The starting design is a 70-residue minibinder that rests its second and third helices, and the loop between them, against a largely helical, acidic surface of a UspA family nucleotide-binding protein from Halobacteriales.

Target sequence: MDDALVVLDTDERGRELLTEAAQLAGGADARLHVLSLLTHEAFEEKRDSLDAVAEEEHTSYDDSAIMDDVHQEAAAVVEEVVGDYDVEWDVLAGRIGQAENEADRILEAAADNDIDHVFLTGDQRSPTGKAVFGDRAQAVIINFDGPVTSLLG

Starting design: SREERIKRKLRELLKEAEEVLRRKPGSEEAQRLRDFLIHLLEIPKDSGEVIKQILEEAAEKIRRRIKKLQ

Folding the sequences together gives this model.
Amino acid sequence: MDDALVVLDTDERGRELLTEAAQLAGGADARLHVLSLLTHEAFEEKRDSLDAVAEEEHTSYDDSAIMDDVHQEAAAVVEEVVGDYDVEWDVLAGRIGQAENEADRILEAAADNDIDHVFLTGDQRSPTGKAVFGDRAQAVIINFDGPVTSLLG
Amino acid sequence: SREERIKRKLRELLKEAEEVLRRKPGSEEAQRLRDFLIHLLEIPKDSGEVIKQILEEAAEKIRRRIKKLQ
């Protein structure tokens, strides 16, 4: 383990996984990359907010303001949860486009950052009773060339 | 929390804009400010510090604009 990727979820299971990933990466003297992905809907909501401000102020904000916001929020969560851990970490902020799925974005981030170990939560429960691992975890396990650690809820 | 303080300030400004509209129902500036404040109050709770700072600065500018209408 030299470069690990953890997919950030802010619920109790996501925080538990982040803690575990930080302990394992720190023990291996590995770098921990924390991936924060913004859904298309959440991105559009933030854009609507900034567009309203820009209109009244006769200015403009670009998408980098939104992505900086995502990055800073994710870094604050990581600092809160594992800031006292002896591990080198950074945050990767990204968004899921309307025609994209989360698993593809995770695999792309893993390839772009030479990741050799992925940490993610599995689908904790679907109202329809979907697969035990959930769609994103199953797709990552099948397609990632390396170890995958999943915390199922 | 910072978000709760921002929303409280926006709600106070909305009341002030509505009061201006009760006195001056044809004021286009007061109508625009009311509509803007309603939109800002619908912002998602999970905004980060960059967006919160932008909203606080916008609220302060709105406050000055409402004061000019009073």
């Amino acid at each position: 383990m030299d470069d690990a990727l953890v997919v950030l979820d802010t619920d109790e299971r996501g925080r538990e996984l982040l803690t575990e990933a930080a302990q394992l990466a720190g023990g291996a003297d590995a770098r921990l990359h924390v991936l924060s992905l913004l859904t298309h809907e959440a991105f559009e909501e933030k854009r609507d907010s900034l567009d309203a401000v820009a209109e009244e102020e006769h200015t403009s904000y670009d998408d980098s303001a939104i992505m900086d916001d995502v990055h800073q929020e994710a870094a604050a969560v990581v600092e809160e949860v594992v800031g006292d851990y002896d591990v080198e970490w950074d945050v990767l902020a990204g968004r899921i486009g309307q025609a994209e799925n989360e698993a593809d974005r995770i695999l792309e981030a893993a390839a772009d950052n030479d990741i050799d170990h992925v940490f993610l939560t599995g689908d904790q429960r679907s109202p329809t009773g979907k697969a035990v691992f959930g769609d994103r975890a199953q797709a990552v396990i099948i397609n990632f060339d390396g170890p995958v650690t999943s915390l199922l809820g | 929390s910072r978000e709760e303080r921002i929303k409280r300030k926006l709600r106070e400004l909305l009341k002030e804009a509505e009061e201006v509209l009760r006195r001056k129902p044809g004021s286009e500036e007061a109508q625009r400010l009311r509509d803007f404040l309603i939109h800002l109050l619908e912002i998602p709770k999970d905004s980060g510090e960059v967006i919160k700072q932008i909203l606080e600065e916008a609220a302060e500018k709105i406050r000055r604009r409402i004061k000019k209408l009073q």

Every structure and every effect on binding described here is computed by a predictive model, and none is measured.

From the binder's second helix, Phe36 covers target Ala52, Val53 and Glu56, with His39 also touching Ala52. Loop residues Ile43 and Pro44 meet target Ser49 and Glu45, while Gly48, Val50 and Ile51 make backbone hydrogen bonds to target Asp69. Along the third helix, Ile54 lies against target Leu50, Val53 and Tyr61, and Lys61 and Arg65 form salt bridges with target Glu57 and Glu56. Each variant edits the working design, the best binder so far, and is compared with it.

What happens with asparagine in place of His39, tyrosine in place of Gly48, arginine in place of Val50 and tyrosine in place of Lys61?

Result: Predicted binding is reduced. The original residues contact target Ala52, Asp69 and Glu57, but the variant cannot be placed reliably, so its new contacts are unknown and no single edit can be blamed.

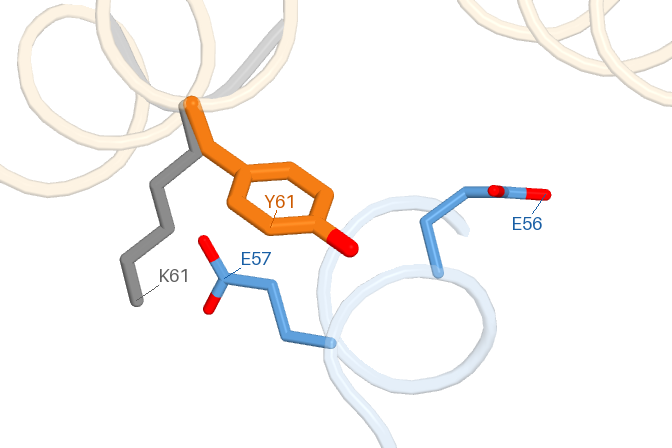
Tyrosine in place of Lys61, overlaid on the earlier pose near target Glu56 and Glu57, with the old side chain gray, the new one orange and target residues blue. In every panel, a dashed line is a polar contact in that particular model; the text goes by what most predictions agree on, which may be fewer bonds.

What does isoleucine in place of Asp46 do in the loop?

Result: Predicted binding is essentially unchanged. The aspartate only grazes target Lys46, and isoleucine finds no lasting partner. Binder Ser47 gains hydrogen bonds to Lys46 while Gly48 loses its bond to target Asp69, among other shifts that may cancel out. The edit is not kept.

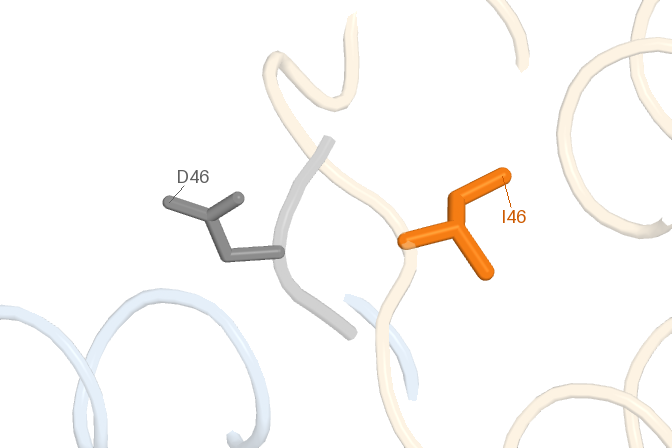
Isoleucine in place of Asp46, with the old binder overlaid on the new pose and no target residue near enough to draw.

How does histidine in place of Phe36, in the second helix, fare?

Result: This variant is predicted to bind worse. A smaller, more polar ring may cover target Ala52, Val53 and Glu56 less well in this setting, though there is no dependable pose to confirm it.

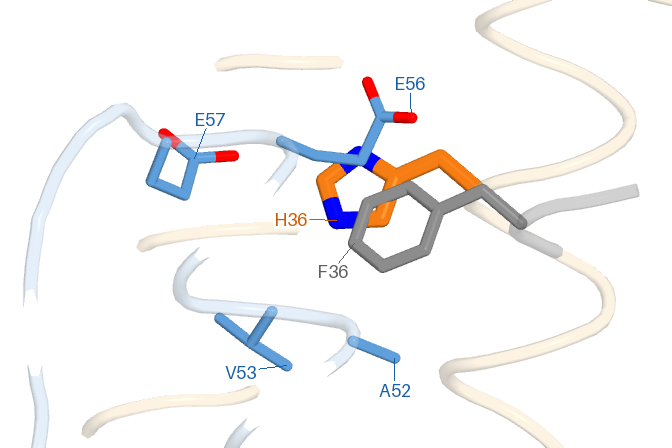
Histidine in place of Phe36, beside target Ala52, Val53, Glu56 and Glu57.

What follows from asparagine in place of Ile43 in the loop?

Result: The modelled interface is about as good as before. Nonpolar contact with target Ser49 gives way to a hydrogen bond with the same residue, apparently an even trade. The starting design remains the working design.

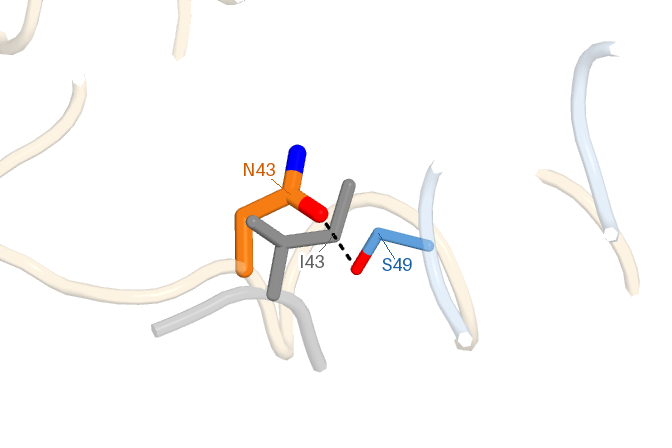
Asparagine in place of Ile43, next to target Ser49.

What is the effect of proline in place of Glu49, at the start of the third helix?

Result: Predicted binding is greatly improved. Glutamate only brushes target Asp69 and Gln72, whereas proline sits against target Gln72 and Glu73, although binder Phe36 loses touch with target Ala52. Removing a negative charge near acidic residues probably helps, and proline's rigid ring often suits the first turn of a helix. The edit is carried forward.

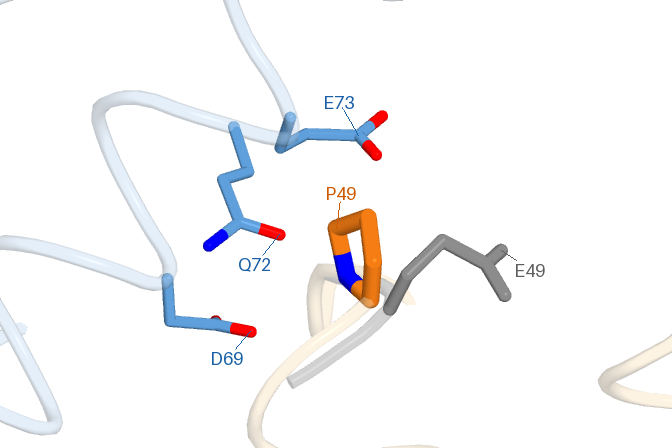
Proline in place of Glu49, with target Asp69, Gln72 and Glu73.

How does the complex respond to tyrosine in place of Leu55, in the third helix?

Result: The edit is predicted to stabilize the complex substantially. Leucine makes no consistent target contact, but tyrosine hydrogen bonds to target Ser49, which binder Pro44 now touches too. The longer side chain and its hydroxyl seem to put an idle position to use. Tyr55 joins the working design.

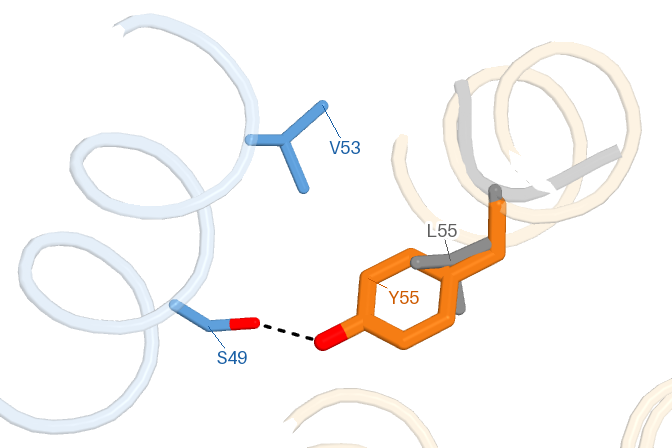
Tyrosine in place of Leu55, near target Ser49 and Val53.

What about glycine in place of Ser47, in the loop?

Result: The modelled interface deteriorates sharply. Both residues merely skim target Lys46, Asp69 and Glu73, so direct contacts explain little. Binder Ile43 and Tyr55 gain contacts, but Pro44 parts from target Glu45, Lys46 and Ser49. One possibility is that glycine makes the loop too flexible. Ser47 stays.

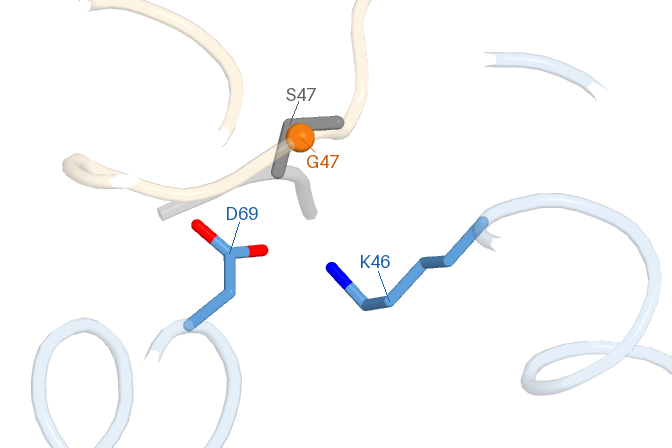
Glycine in place of Ser47, with target Lys46 and Asp69.

What if glycine in place of Ser47 comes with lysine in place of His39, tyrosine in place of Val50 and arginine in place of Lys68?

Result: The variant is predicted to bind much worse. Binder position 39 still touches target Ala52, and position 68, in the third helix, still has no stable partner. Tyr50 keeps the backbone bond to target Asp69 but trades contact with target Asp68 for Ala65. Binder Pro44 again leaves target Glu45 and Lys46. Glycine could account for the loss, given its effect alone, but the other edits may contribute.

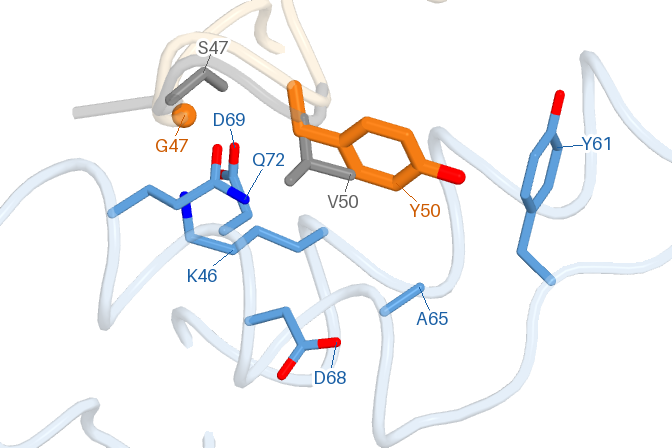
Tyrosine in place of Val50 and glycine in place of Ser47, among target Lys46, Tyr61, Ala65, Asp68, Asp69 and Gln72.

How does a variant fare with histidine in place of Phe36, lysine in place of His39, valine in place of Leu40 and isoleucine in place of Asp46?

Result: The modelled interface improves. Where His39 touched target Ala52, Lys39 forms a salt bridge with target Glu55. His36 retains the contacts with target Val53 and Glu56, and Val40, like leucine, is marginal to the interface. In the loop, Ile46 gives up a backbone bond to target Lys46 and Pro44 disengages, while Ile43 settles against target Ser49 and Ala52.

The salt bridge is a plausible contributor, but no edit can be credited alone. All four enter the working design, including the histidine that was unfavorable by itself in the starting design.

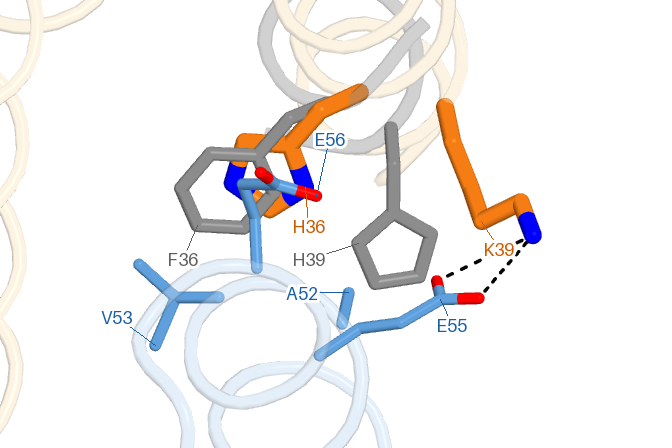
Histidine in place of Phe36 and lysine in place of His39, with the old binder overlaid on the new pose by target Ala52, Val53, Glu55 and Glu56.

What comes of leucine in place of Lys45, in the loop?

Result: The edit is predicted to diminish binding. Neither side chain does more than graze target Ser49. Binder Pro44 and Ile46 gain backbone bonds to that serine, but Ile43 leaves it, Ser47 loses its backbone bond to target Lys46, and Arg32 loses a salt bridge with target Glu56. The cost may come from this wider rearrangement.

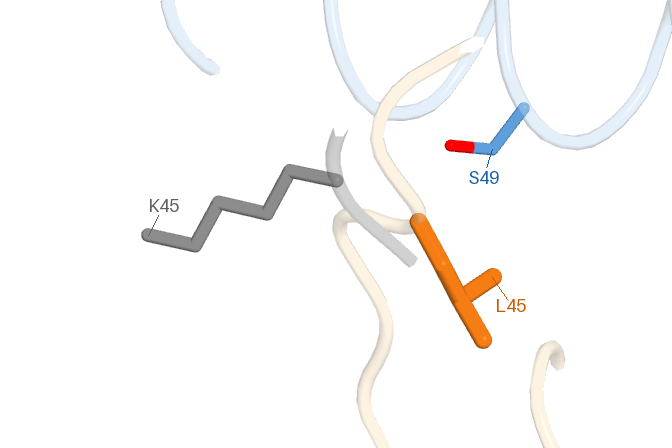
Leucine in place of Lys45, beside target Ser49.

What does arginine in place of Ala58 do in the third helix?

Result: Predicted binding is reduced. Alanine hardly reaches target Val53 and Glu57, while arginine contacts both, along with Glu56, and pairs its charge with Glu57. However, binder Arg32 loses its salt bridge to Glu56, and Arg65 no longer lies snugly against that residue. The bulky newcomer may crowd out existing partners.

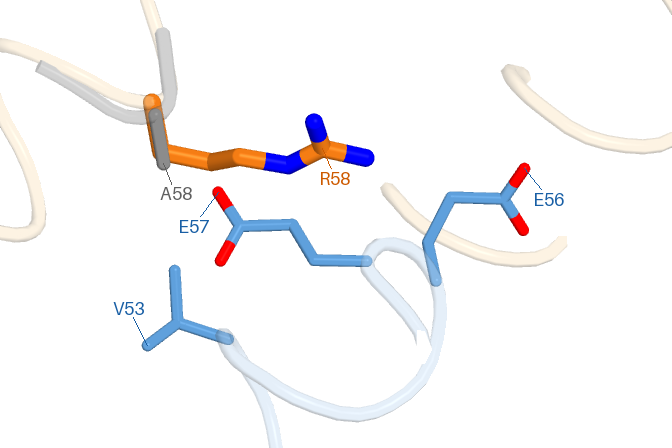
Arginine in place of Ala58, with target Val53, Glu56 and Glu57.

What is the combined effect of lysine in place of Arg32, methionine in place of His36, alanine in place of Ile54 and leucine in place of Tyr55?

Result: Together they are predicted to destabilize the complex severely, and no trustworthy pose emerges. The replaced second-helix residues engage target Val53 and Glu56, Ile54 meets target Leu50 and Tyr61, and Tyr55 touches target Val53 and bonds to the backbone of Ser49. Undoing the favorable tyrosine and shrinking Ile54 are likely causes, though their shares cannot be separated.

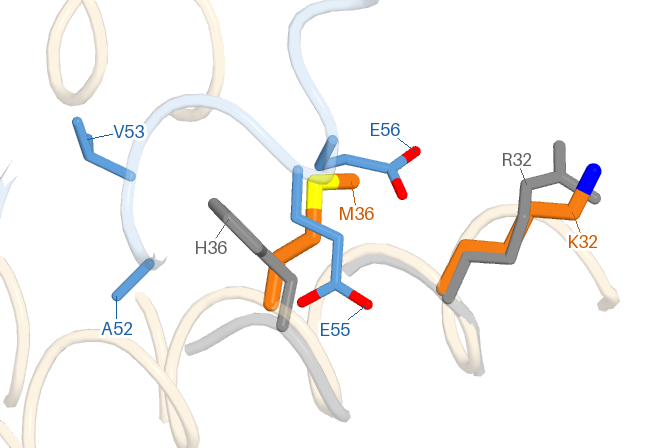
Methionine in place of His36 and lysine in place of Arg32, overlaid on the earlier pose near target Ala52, Val53, Glu55 and Glu56.

How does lysine in place of Arg65, late in the third helix, compare?

Result: Predicted binding stays about level. Lysine preserves the salt bridge with target Glu56 without arginine's close packing, and binder Leu33 now touches that glutamate. Either positive side chain appears to serve, and the working design keeps arginine.

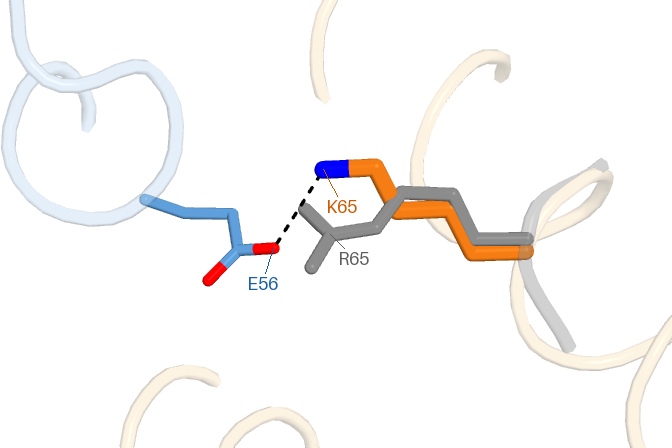
Lysine in place of Arg65, next to target Glu56.

What happens with arginine in place of Val50 on its own, early in the third helix?

Result: The variant is predicted to bind worse. Valine fits against target Asp68, Asp69 and Gln72. Arginine keeps the backbone bond to Asp69, touches target Ala65 and forms a salt bridge with Asp68, but valine's packing is lost, as are binder Ile51's packing against Asp69 and Arg32's bridge to target Glu56. A compact fit seems to matter more here than an added charge pair.

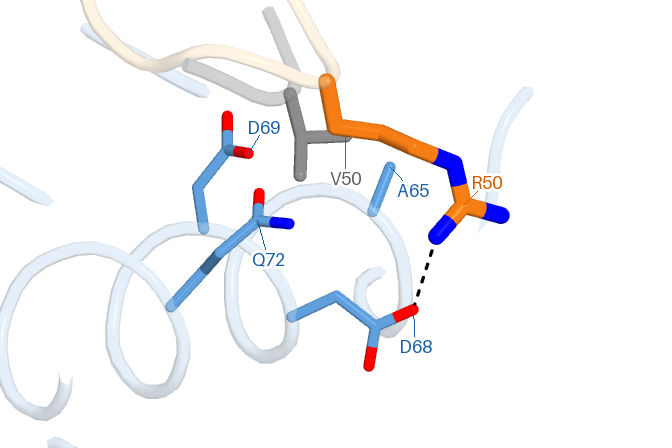
Arginine in place of Val50, among target Ala65, Asp68, Asp69 and Gln72.

What does a charge reversal in the third helix, glutamate in place of Lys61, bring?

Result: Predicted binding is much the same. In the working design, lysine has only a glancing contact with target Glu57, and glutamate makes no persistent one. The position is probably too peripheral here for its charge to matter, and the edit is not kept.

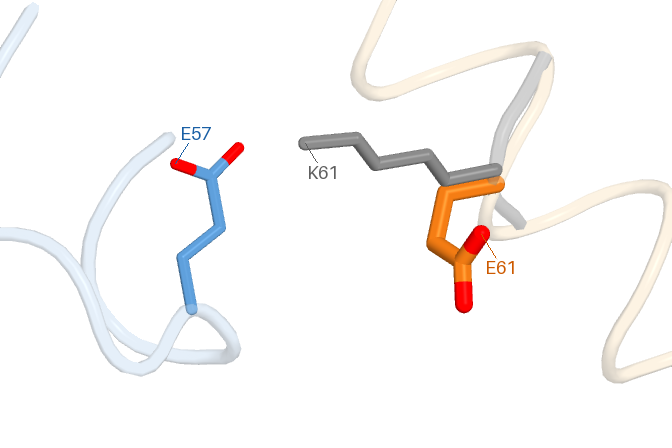
Glutamate in place of Lys61, near target Glu57.

How does tyrosine in place of Pro49 fare at the head of the third helix?

Result: The modelled interface deteriorates. Tyrosine makes a backbone hydrogen bond to target Asp69 but gives up proline's contacts with target Gln72 and Glu73. Binder Val50 also shifts from Gln72 toward target Ala65, and Ile51 loses its packing against Asp69. Since tyrosine is uncharged too, proline's advantage probably involves its shape as well as its lack of charge.

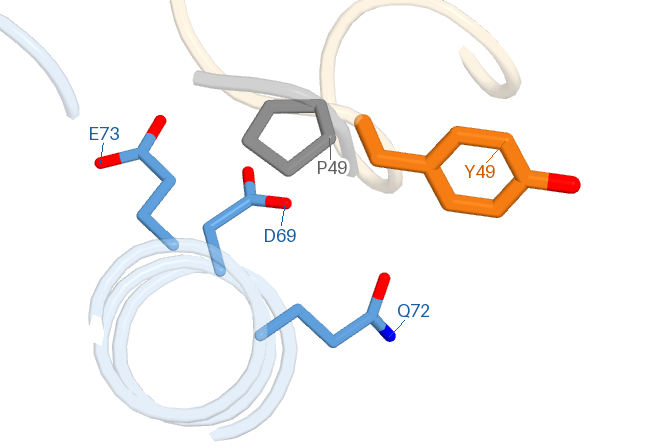
Tyrosine in place of Pro49, with target Asp69, Gln72 and Glu73.

The best design overall carries His36, Lys39, Val40, Ile46, Pro49 and Tyr55, and is predicted to bind far better than the start, with a confidently modelled interface.

Final design: SREERIKRKLRELLKEAEEVLRRKPGSEEAQRLRDHLIKVLEIPKISGPVIKQIYEEAAEKIRRRIKKLQ

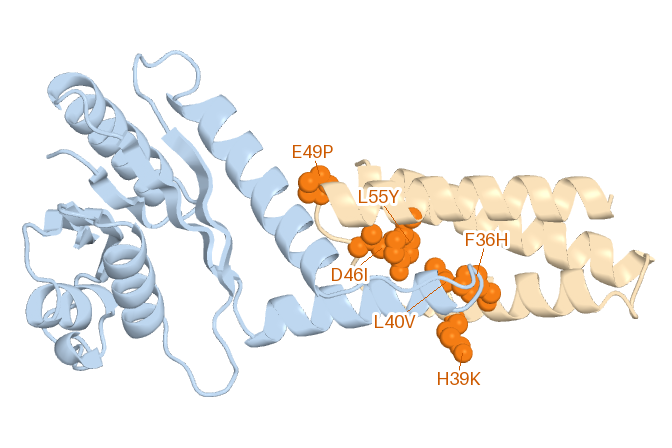
The whole final complex, with the target pale blue, the binder pale orange and side chains that differ from the start as orange spheres.

The predictions favor a binder whose third helix begins compactly, with Pro49 against target Gln72 and Glu73, and Val50 and Ile51 offering their backbone to target Asp69. Nonpolar Ile51 and Ile54 cover target Leu50, with Ile54 also meeting Tyr61, while Tyr55 reaches target Ser49 and Val53. The proline and tyrosine have the clearest individual support. Around this core, binder His36 lies over target Val53 and Glu56, and positive side chains meet the acidic edge: Lys39 for target Glu55, and Arg32 plus arginine or lysine at position 65 for target Glu56.

The predictions disfavor glycine at binder position 47, leucine at 45, glutamate or tyrosine at 49, and arginine at 50 or 58. Even on this acidic target, they favor added positive charge only where it leaves the close fit of the core and the existing salt bridges intact.